The target is a nuclear receptor domain-containing protein from Vespinae wasps, possibly just one domain of it: MGTGDRLLDILCGVCGDRSSGKHYGIYSCDGCSGFFKRSIHNHREYTCKAQGALKGRCPIDKTHRNQCRACRLAKCFKVKMNKEEEKVD

The starting binder is a nanobody: QVQLQESGGGLVQPGGSLRLSCAASGSIAGINLLGWYRQPPGKQREWVATILRLGPRIYADSVKGRFAISRDNAKNTVYLQMNDLKPEDTAVYYCNAEDLYLNSWGQGTQVTVSS

The two are predicted to dock like this:
Amino acid sequence: MGTGDRLLDILCGVCGDRSSGKHYGIYSCDGCSGFFKRSIHNHREYTCKAQGALKGRCPIDKTHRNQCRACRLAKCFKVKMNKEEEKVD
Amino acid sequence: QVQLQESGGGLVQPGGSLRLSCAASGSIAGINLLGWYRQPPGKQREWVATILRLGPRIYADSVKGRFAISRDNAKNTVYLQMNDLKPEDTAVYYCNAEDLYLNSWGQGTQVTVSS
């Protein structure tokens, strides 16, 4: 049952969490799809607070995705999330 | 493939301002990530700011409130307005255009902030 869920998992292209389907053109979790939606709808401006070698390169995974919104949003665009592509599944 | 050329660097006193320009050889309207990086003397290149295709802007904390990135798609140009410059902003500044299949860099423009 629980193990079967993991056999069906397609990973979020942004953070590697479980995908809930295609959102904005890529497989993504509800967290990253909602984050993308809010960020582009509200024209949000984010700042990366990391220092040194991590500046602009914060890890974006299930456990760290909320630590840097700037890097999370950049990752959304890098994996080609697209406002014009709604959920198709 | 897009070619990028930076301009607008120079010598400026602390507290001063400069506006950097990055002219592209082709259309920038569809490029997902347009940004500025800098390489301080003796250090590795570090990210400064990015403007995303749909308009959102993101910044390194060290430049928040002092630097503003913008783009003019009609002129195929990206800008970095730098205000309240500090000696630690001294670096070669590079323009970057990045997408799934694109990672283009300019040759850089020197910014020196010194008394």

The site combines a helical face (Ala70, Leu73, Ala74, Phe77, Lys78) with a strand running from Glu45 to Cys48, bordered by lysine-rich loops. The nanobody's CDR2 reaches both helix and strand, with CDR1, CDR3 and the framework alongside. Numbering is sequential along each chain, not by antibody convention. All structures and binding effects here are computed, not measured. Each mutant is compared with the baseline, the best design so far.

Is L33I with Y59A likely to harm binding? Yes, it is predicted to. The binder's Leu33, in CDR1, rests against target Ala74, Phe77 and Lys78, while its Tyr59, in CDR2, makes backbone hydrogen bonds to target Tyr46 and Cys48. Alanine could still form those bonds, but this mutant has no reliable modelled pose, so the cause is unclear.

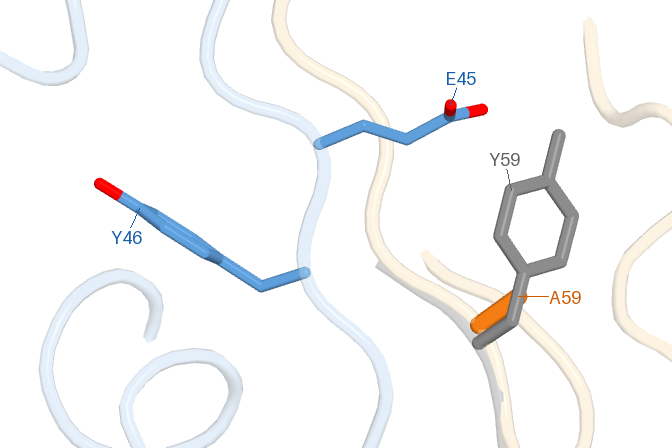
Y59A near target Glu45 and Tyr46, with the old side chain gray, the new one orange and target residues blue. Here and below, any dashes link polar atoms that lie close in one sampled model; only those that persist from model to model count as bonds in the text.

What happens if we go with L52M, R57F and I58V? Predicted binding weakens, and the pose becomes uncertain. In CDR2, Leu52 covers target Leu73 and Phe77, Arg57 lies along the target strand, and Ile58 meets target Tyr46, Ala70 and Ala74. The replacements are all hydrophobic, so shape may matter as well as greasiness.

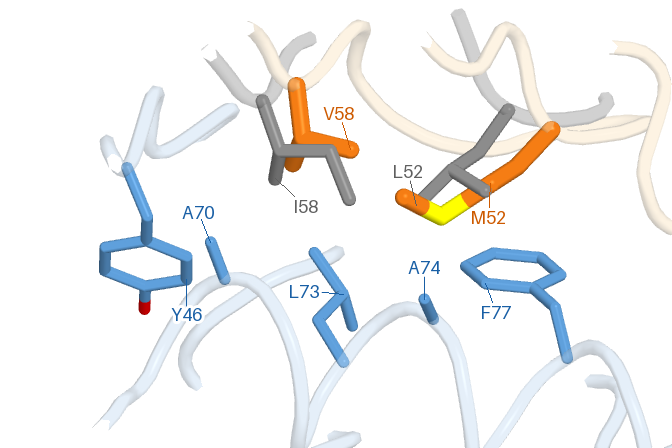
L52M and I58V beside target Tyr46, Ala70, Leu73, Ala74 and Phe77.

Would N32D, R57Q and D99N hurt how this binder sticks? Yes, they are predicted to, leaving no dependable pose. Asn32 in CDR1 only grazes the target, but the other substitutions remove charges: Arg57's beside target Glu45, and the one that lets Asp99, in CDR3, form a salt bridge with target Lys80. Their effects can't be separated.

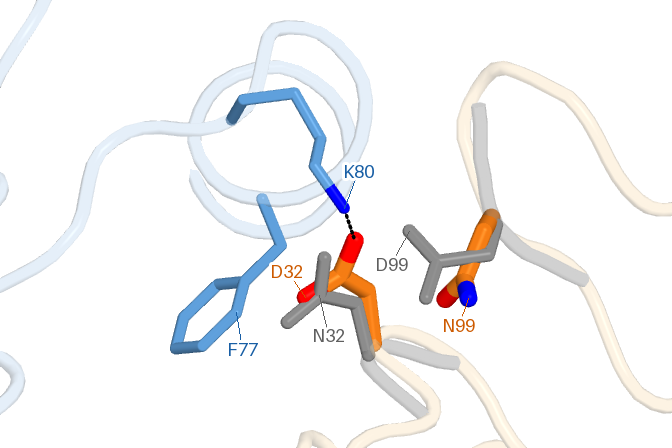
N32D and D99N with target Phe77 and Lys80.

L52Q, I58M and E98D: good idea or bad idea? Bad idea; predicted binding drops, with no settled pose. Glutamine puts a polar group on a hydrophobic patch, methionine replaces a branched side chain with a floppy one, and aspartate shortens the reach of CDR3's Glu98, which pairs with target Lys78. Any could contribute.

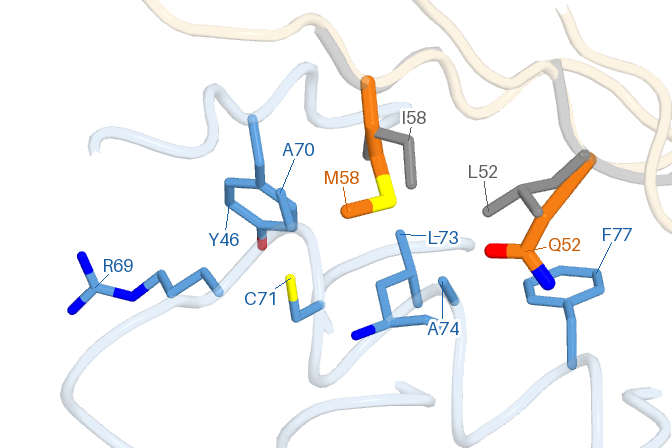
L52Q and I58M overlaid on the baseline pose, near target Tyr46, Leu73 and Phe77.

Are L52R and L54T likely to be harmful? Yes, binding is expected to weaken, and the mutant can't be placed reliably. Both CDR2 leucines touch target Phe77, and Leu54 also reaches target Ile40 and Lys83. A charge at position 52 plausibly suits that oily surface poorly.

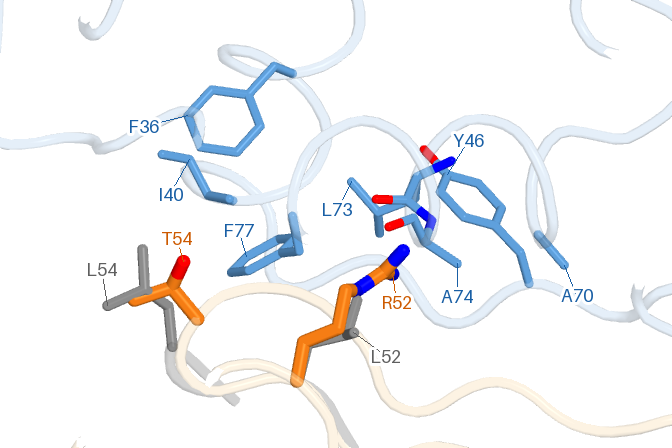
L52R and L54T overlaid on the baseline pose, near target Ile40, Leu73 and Phe77.

What do L52P and E98Y do to binding? It gets weaker in the prediction, again without a trustworthy pose. Proline constrains the backbone and offers less side chain to target Leu73 and Phe77, while tyrosine cannot form a salt bridge with target Lys78.

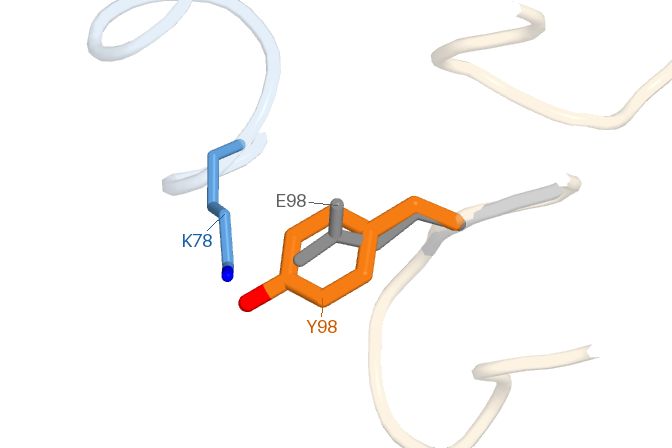
E98Y overlaid on the baseline pose, beside target Lys78.

Would R53G and Y59F hurt? No, they are predicted to help, and this becomes the baseline. Phe59 keeps the backbone bonds to target Tyr46 and Cys48, while Gly53 gives up most of the arginine's contact with target Phe77. Binder Leu52 gains target Ala74, Pro56 gains Phe77, and Leu54 loses all three of its partners. Glycine may let CDR2 settle differently, though neither substitution is tested alone.

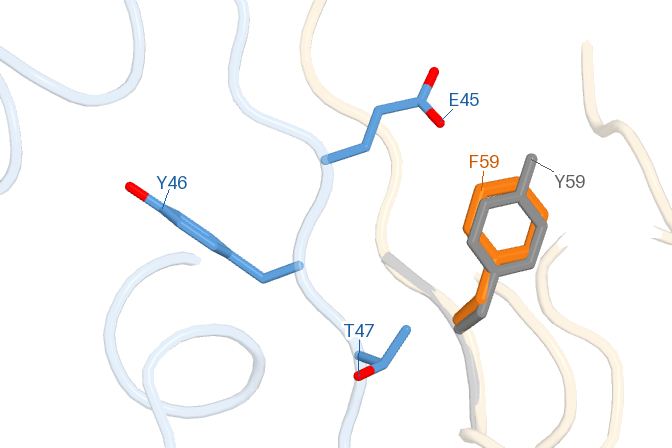
Y59F beside target Glu45, Tyr46 and Thr47.

Are L33Q, L52W and L100I a good idea or a bad one? Bad; predicted binding falls sharply and no clear pose emerges. Leu100 in CDR3 only brushes the target, so the likelier culprits are polar glutamine against target Phe77 and bulky tryptophan where leucine fits against Leu73, Ala74 and Phe77.

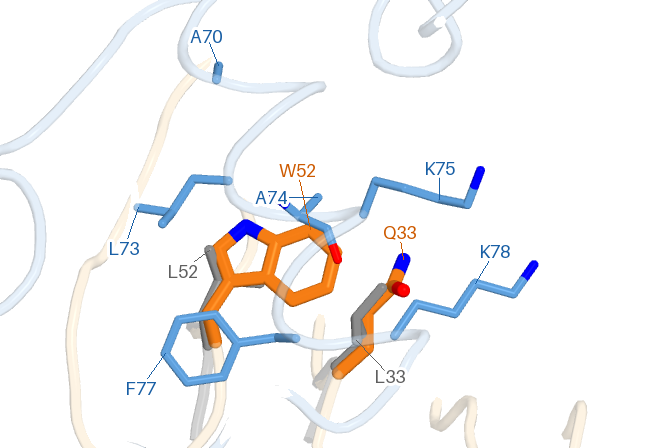
L52W and L33Q overlaid on the baseline pose, near target Leu73, Ala74, Phe77 and Lys78.

Is combining L33A, F59Y and N103D likely to harm binding? Yes, the predicted loss is large, and the pose is unresolved. Alanine is probably too short to replace Leu33 against target Phe77 and Lys78. But position 59 also regains its hydroxyl, and CDR3's Asn103, which has no stable contact, becomes charged, so blame is uncertain.

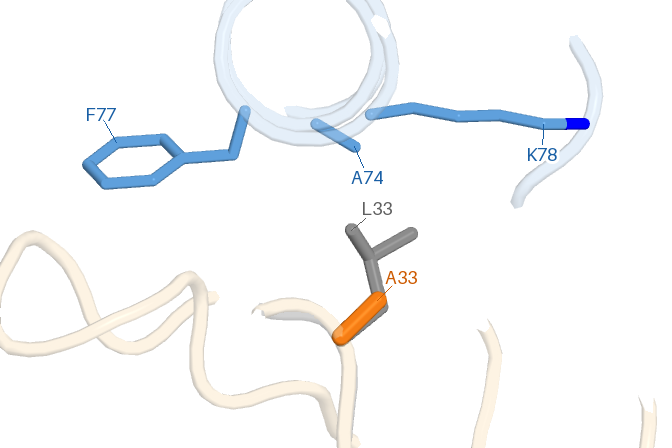
L33A overlaid on the baseline pose, facing target Ala74, Phe77 and Lys78.

What happens with L100Y alone? Predicted binding weakens. Leucine skims target Lys78 and Lys80, and tyrosine merely adds a glancing touch on Val79. The larger ring finds nothing substantial to pack against, though the contacts don't explain the decline.

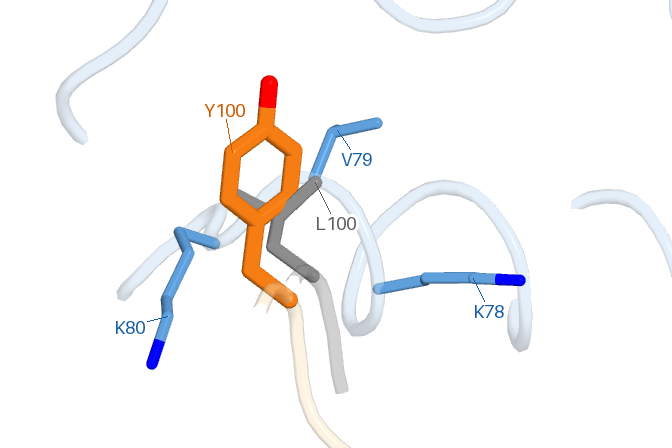
L100Y near target Lys78, Val79 and Lys80.

Would N32K, L33K and L100R hurt binding? Yes, severely by prediction, with no convincing pose. In this baseline, binder Asn32 leans on target Phe77 and hydrogen-bonds to its backbone, and Leu33 touches Phe77 and Lys78. Adding three positive charges near target Lys78 and Lys80 probably brings repulsion.

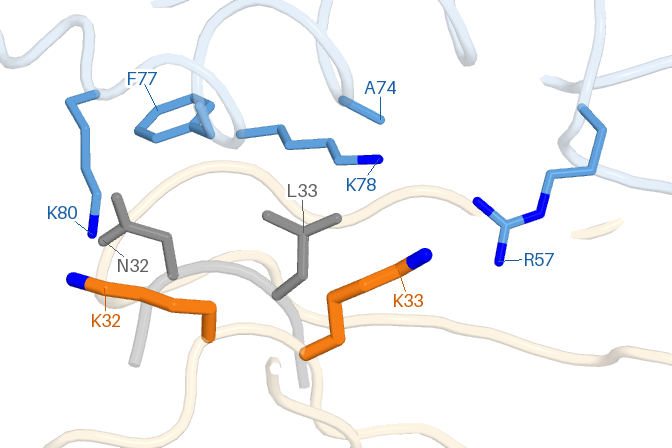
L33K and N32K near target Arg57, Ala74, Phe77, Lys78 and Lys80.

L33M: good or bad for binding? Neither, really; predicted binding holds steady, and the baseline keeps leucine. Methionine stays against target Lys78 but loses Phe77, while binder Arg57 picks up contact with target Glu45. A different long hydrophobic side chain seems acceptable here.

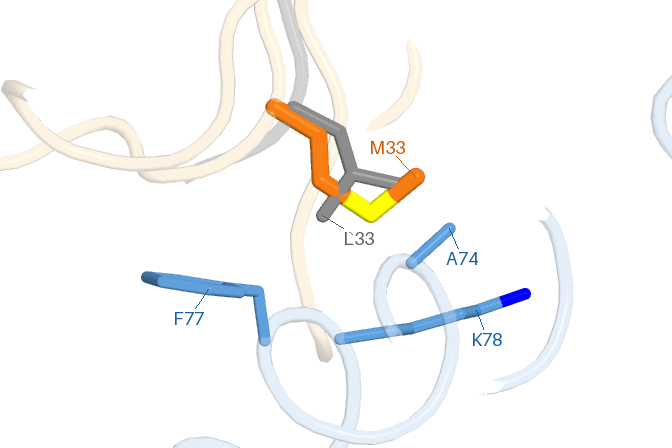
L33M beside target Ala74, Phe77 and Lys78.

Are N32D and E98L likely to do harm? Yes, a great deal in the model, which finds no firm pose. Aspartate lacks the amide with which Asn32 can donate a hydrogen bond to target Phe77's backbone, and leucine cannot pair with the charge on target Lys78. Either loss could matter.

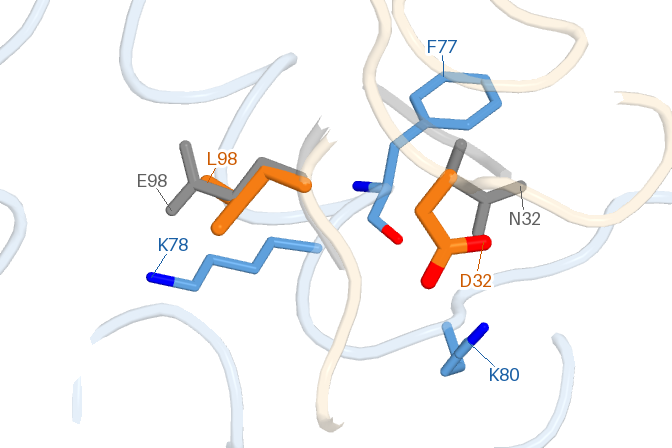
E98L and N32D overlaid on the baseline pose, near target Phe77, Lys78 and Lys80.

What happens if we go with L54D? Predicted binding improves greatly, and Asp54 joins the baseline. Neither leucine nor aspartate holds a lasting target contact here, so contacts don't explain the gain. Perhaps an acid suits this lysine-rich target better than an idle hydrophobic group does.

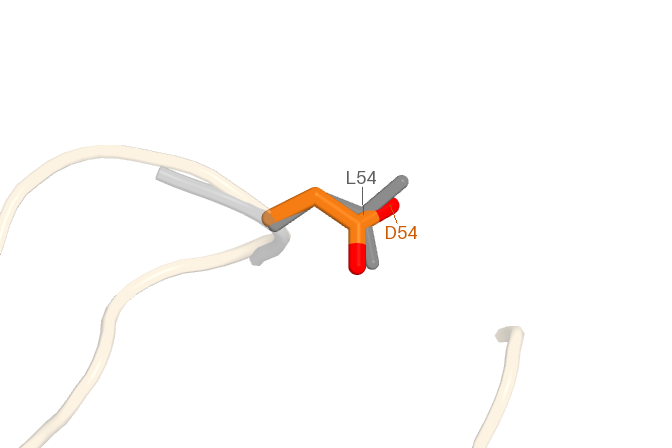
L54D, with no target residue close enough to be drawn.

Would F59Y with E98R hurt? Yes, predicted binding is far weaker, and the pose is in doubt. Phe59 now rests on target Glu45 besides making its backbone bonds, which tyrosine could also form. The stronger suspect is Arg98, which swaps attraction to target Lys78 for likely repulsion, though the pair isn't separated.

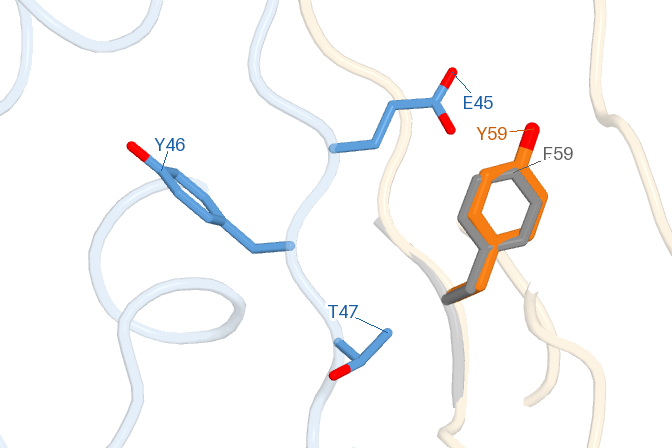
F59Y overlaid on the baseline pose, beside target Glu45, Tyr46 and Thr47.

G55S, D99F and L100E: good idea or bad? Good idea; predicted affinity rises, and all three carry forward. Where glycine had no steady contact, Ser55 in CDR2 nestles against target His43 and hydrogen-bonds to it. Binder Pro56 moves from target Phe77 to Ile40, and Arg57 adds a backbone bond to target Arg44.

There are costs: Phe99 abandons the salt bridge to target Lys80, Glu100 only grazes that lysine, and Asn32 loses its hydrogen bond. The CDR2 gains may outweigh these, but no single substitution can claim the credit.

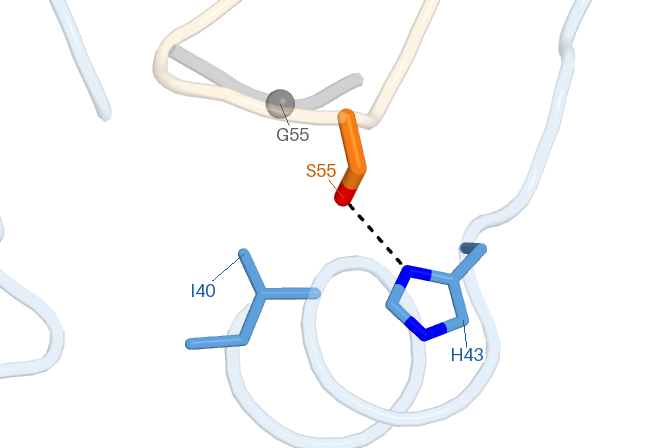
G55S near target Ile40 and His43.

Is D54F likely to be harmful? Yes, it is predicted to weaken binding. In the current baseline, Asp54 does form a salt bridge, with target Lys83. Phenylalanine loses it and finds no stable contact in return.

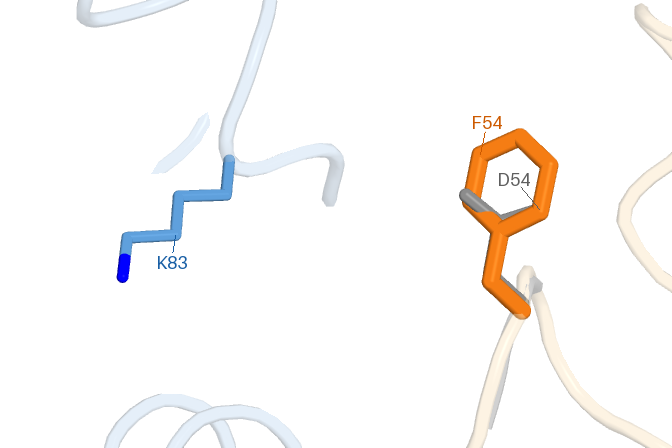
D54F near target Lys83.

What does N32E do? Nothing really; predicted binding is roughly unchanged, so Asn32 stays. Both side chains lie against target Phe77, and glutamate gains no salt bridge, so its charge seems tolerated but unused.

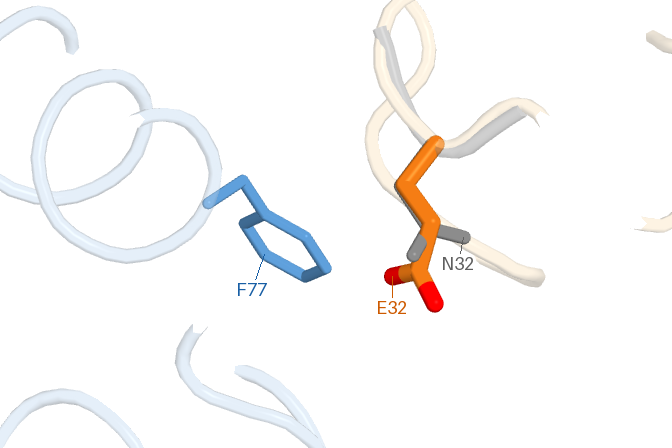
N32E beside target Phe77.

Would D54S hurt how the binder sticks? Yes, it's predicted to. Serine still hydrogen-bonds to target Lys83, but cannot form a salt bridge. With aspartate beating leucine, phenylalanine and serine, the negative charge looks like the useful feature.

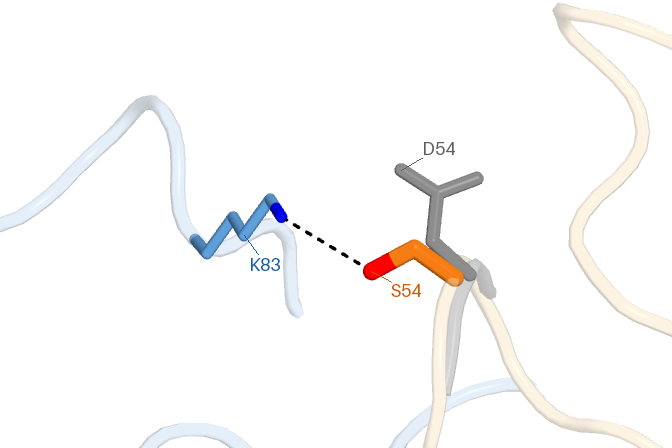
D54S beside target Lys83.

The best design carries R53G, L54D, G55S, Y59F, D99F and L100E. It has a confidently modelled interface and is predicted to bind far better than the start: QVQLQESGGGLVQPGGSLRLSCAASGSIAGINLLGWYRQPPGKQREWVATILGDSPRIFADSVKGRFAISRDNAKNTVYLQMNDLKPEDTAVYYCNAEFEYLNSWGQGTQVTVSS

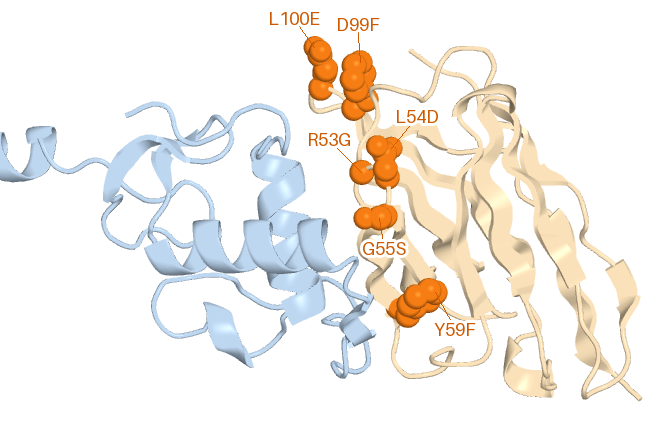
The final complex, with the target pale blue, the binder pale orange and side chains that differ from the start as orange spheres.

So what does this target want? The predictions favor a hydrophobic center, with binder Leu52, Pro56, Ile58 and Leu33 covering the helical face around Leu73 and Phe77; methionine also serves at 33. Next to it, the backbones of binder Arg57, Phe59 and Asp61 pair with the target from Arg44 to Cys48. Framework Trp47 and Glu46 meet target Lys55, though neither is varied.

Around the rim, the predictions favor acids facing the target's lysines: most clearly Asp54 for Lys83, and probably Glu98 for Lys78. The salt bridge to Lys80 is dispensable. Gly53 with Phe59, and a small hydrogen-bonding Ser55 beside target His43, are favored as parts of their combinations.

The predictions argue against an uncharged residue at 54 and against swapping Leu100 for tyrosine. They also discourage replacing Leu52 or Glu98, shrinking Leu33 or making it polar, and adding positive charge near the lysines, although those warnings all come from mutants with several substitutions.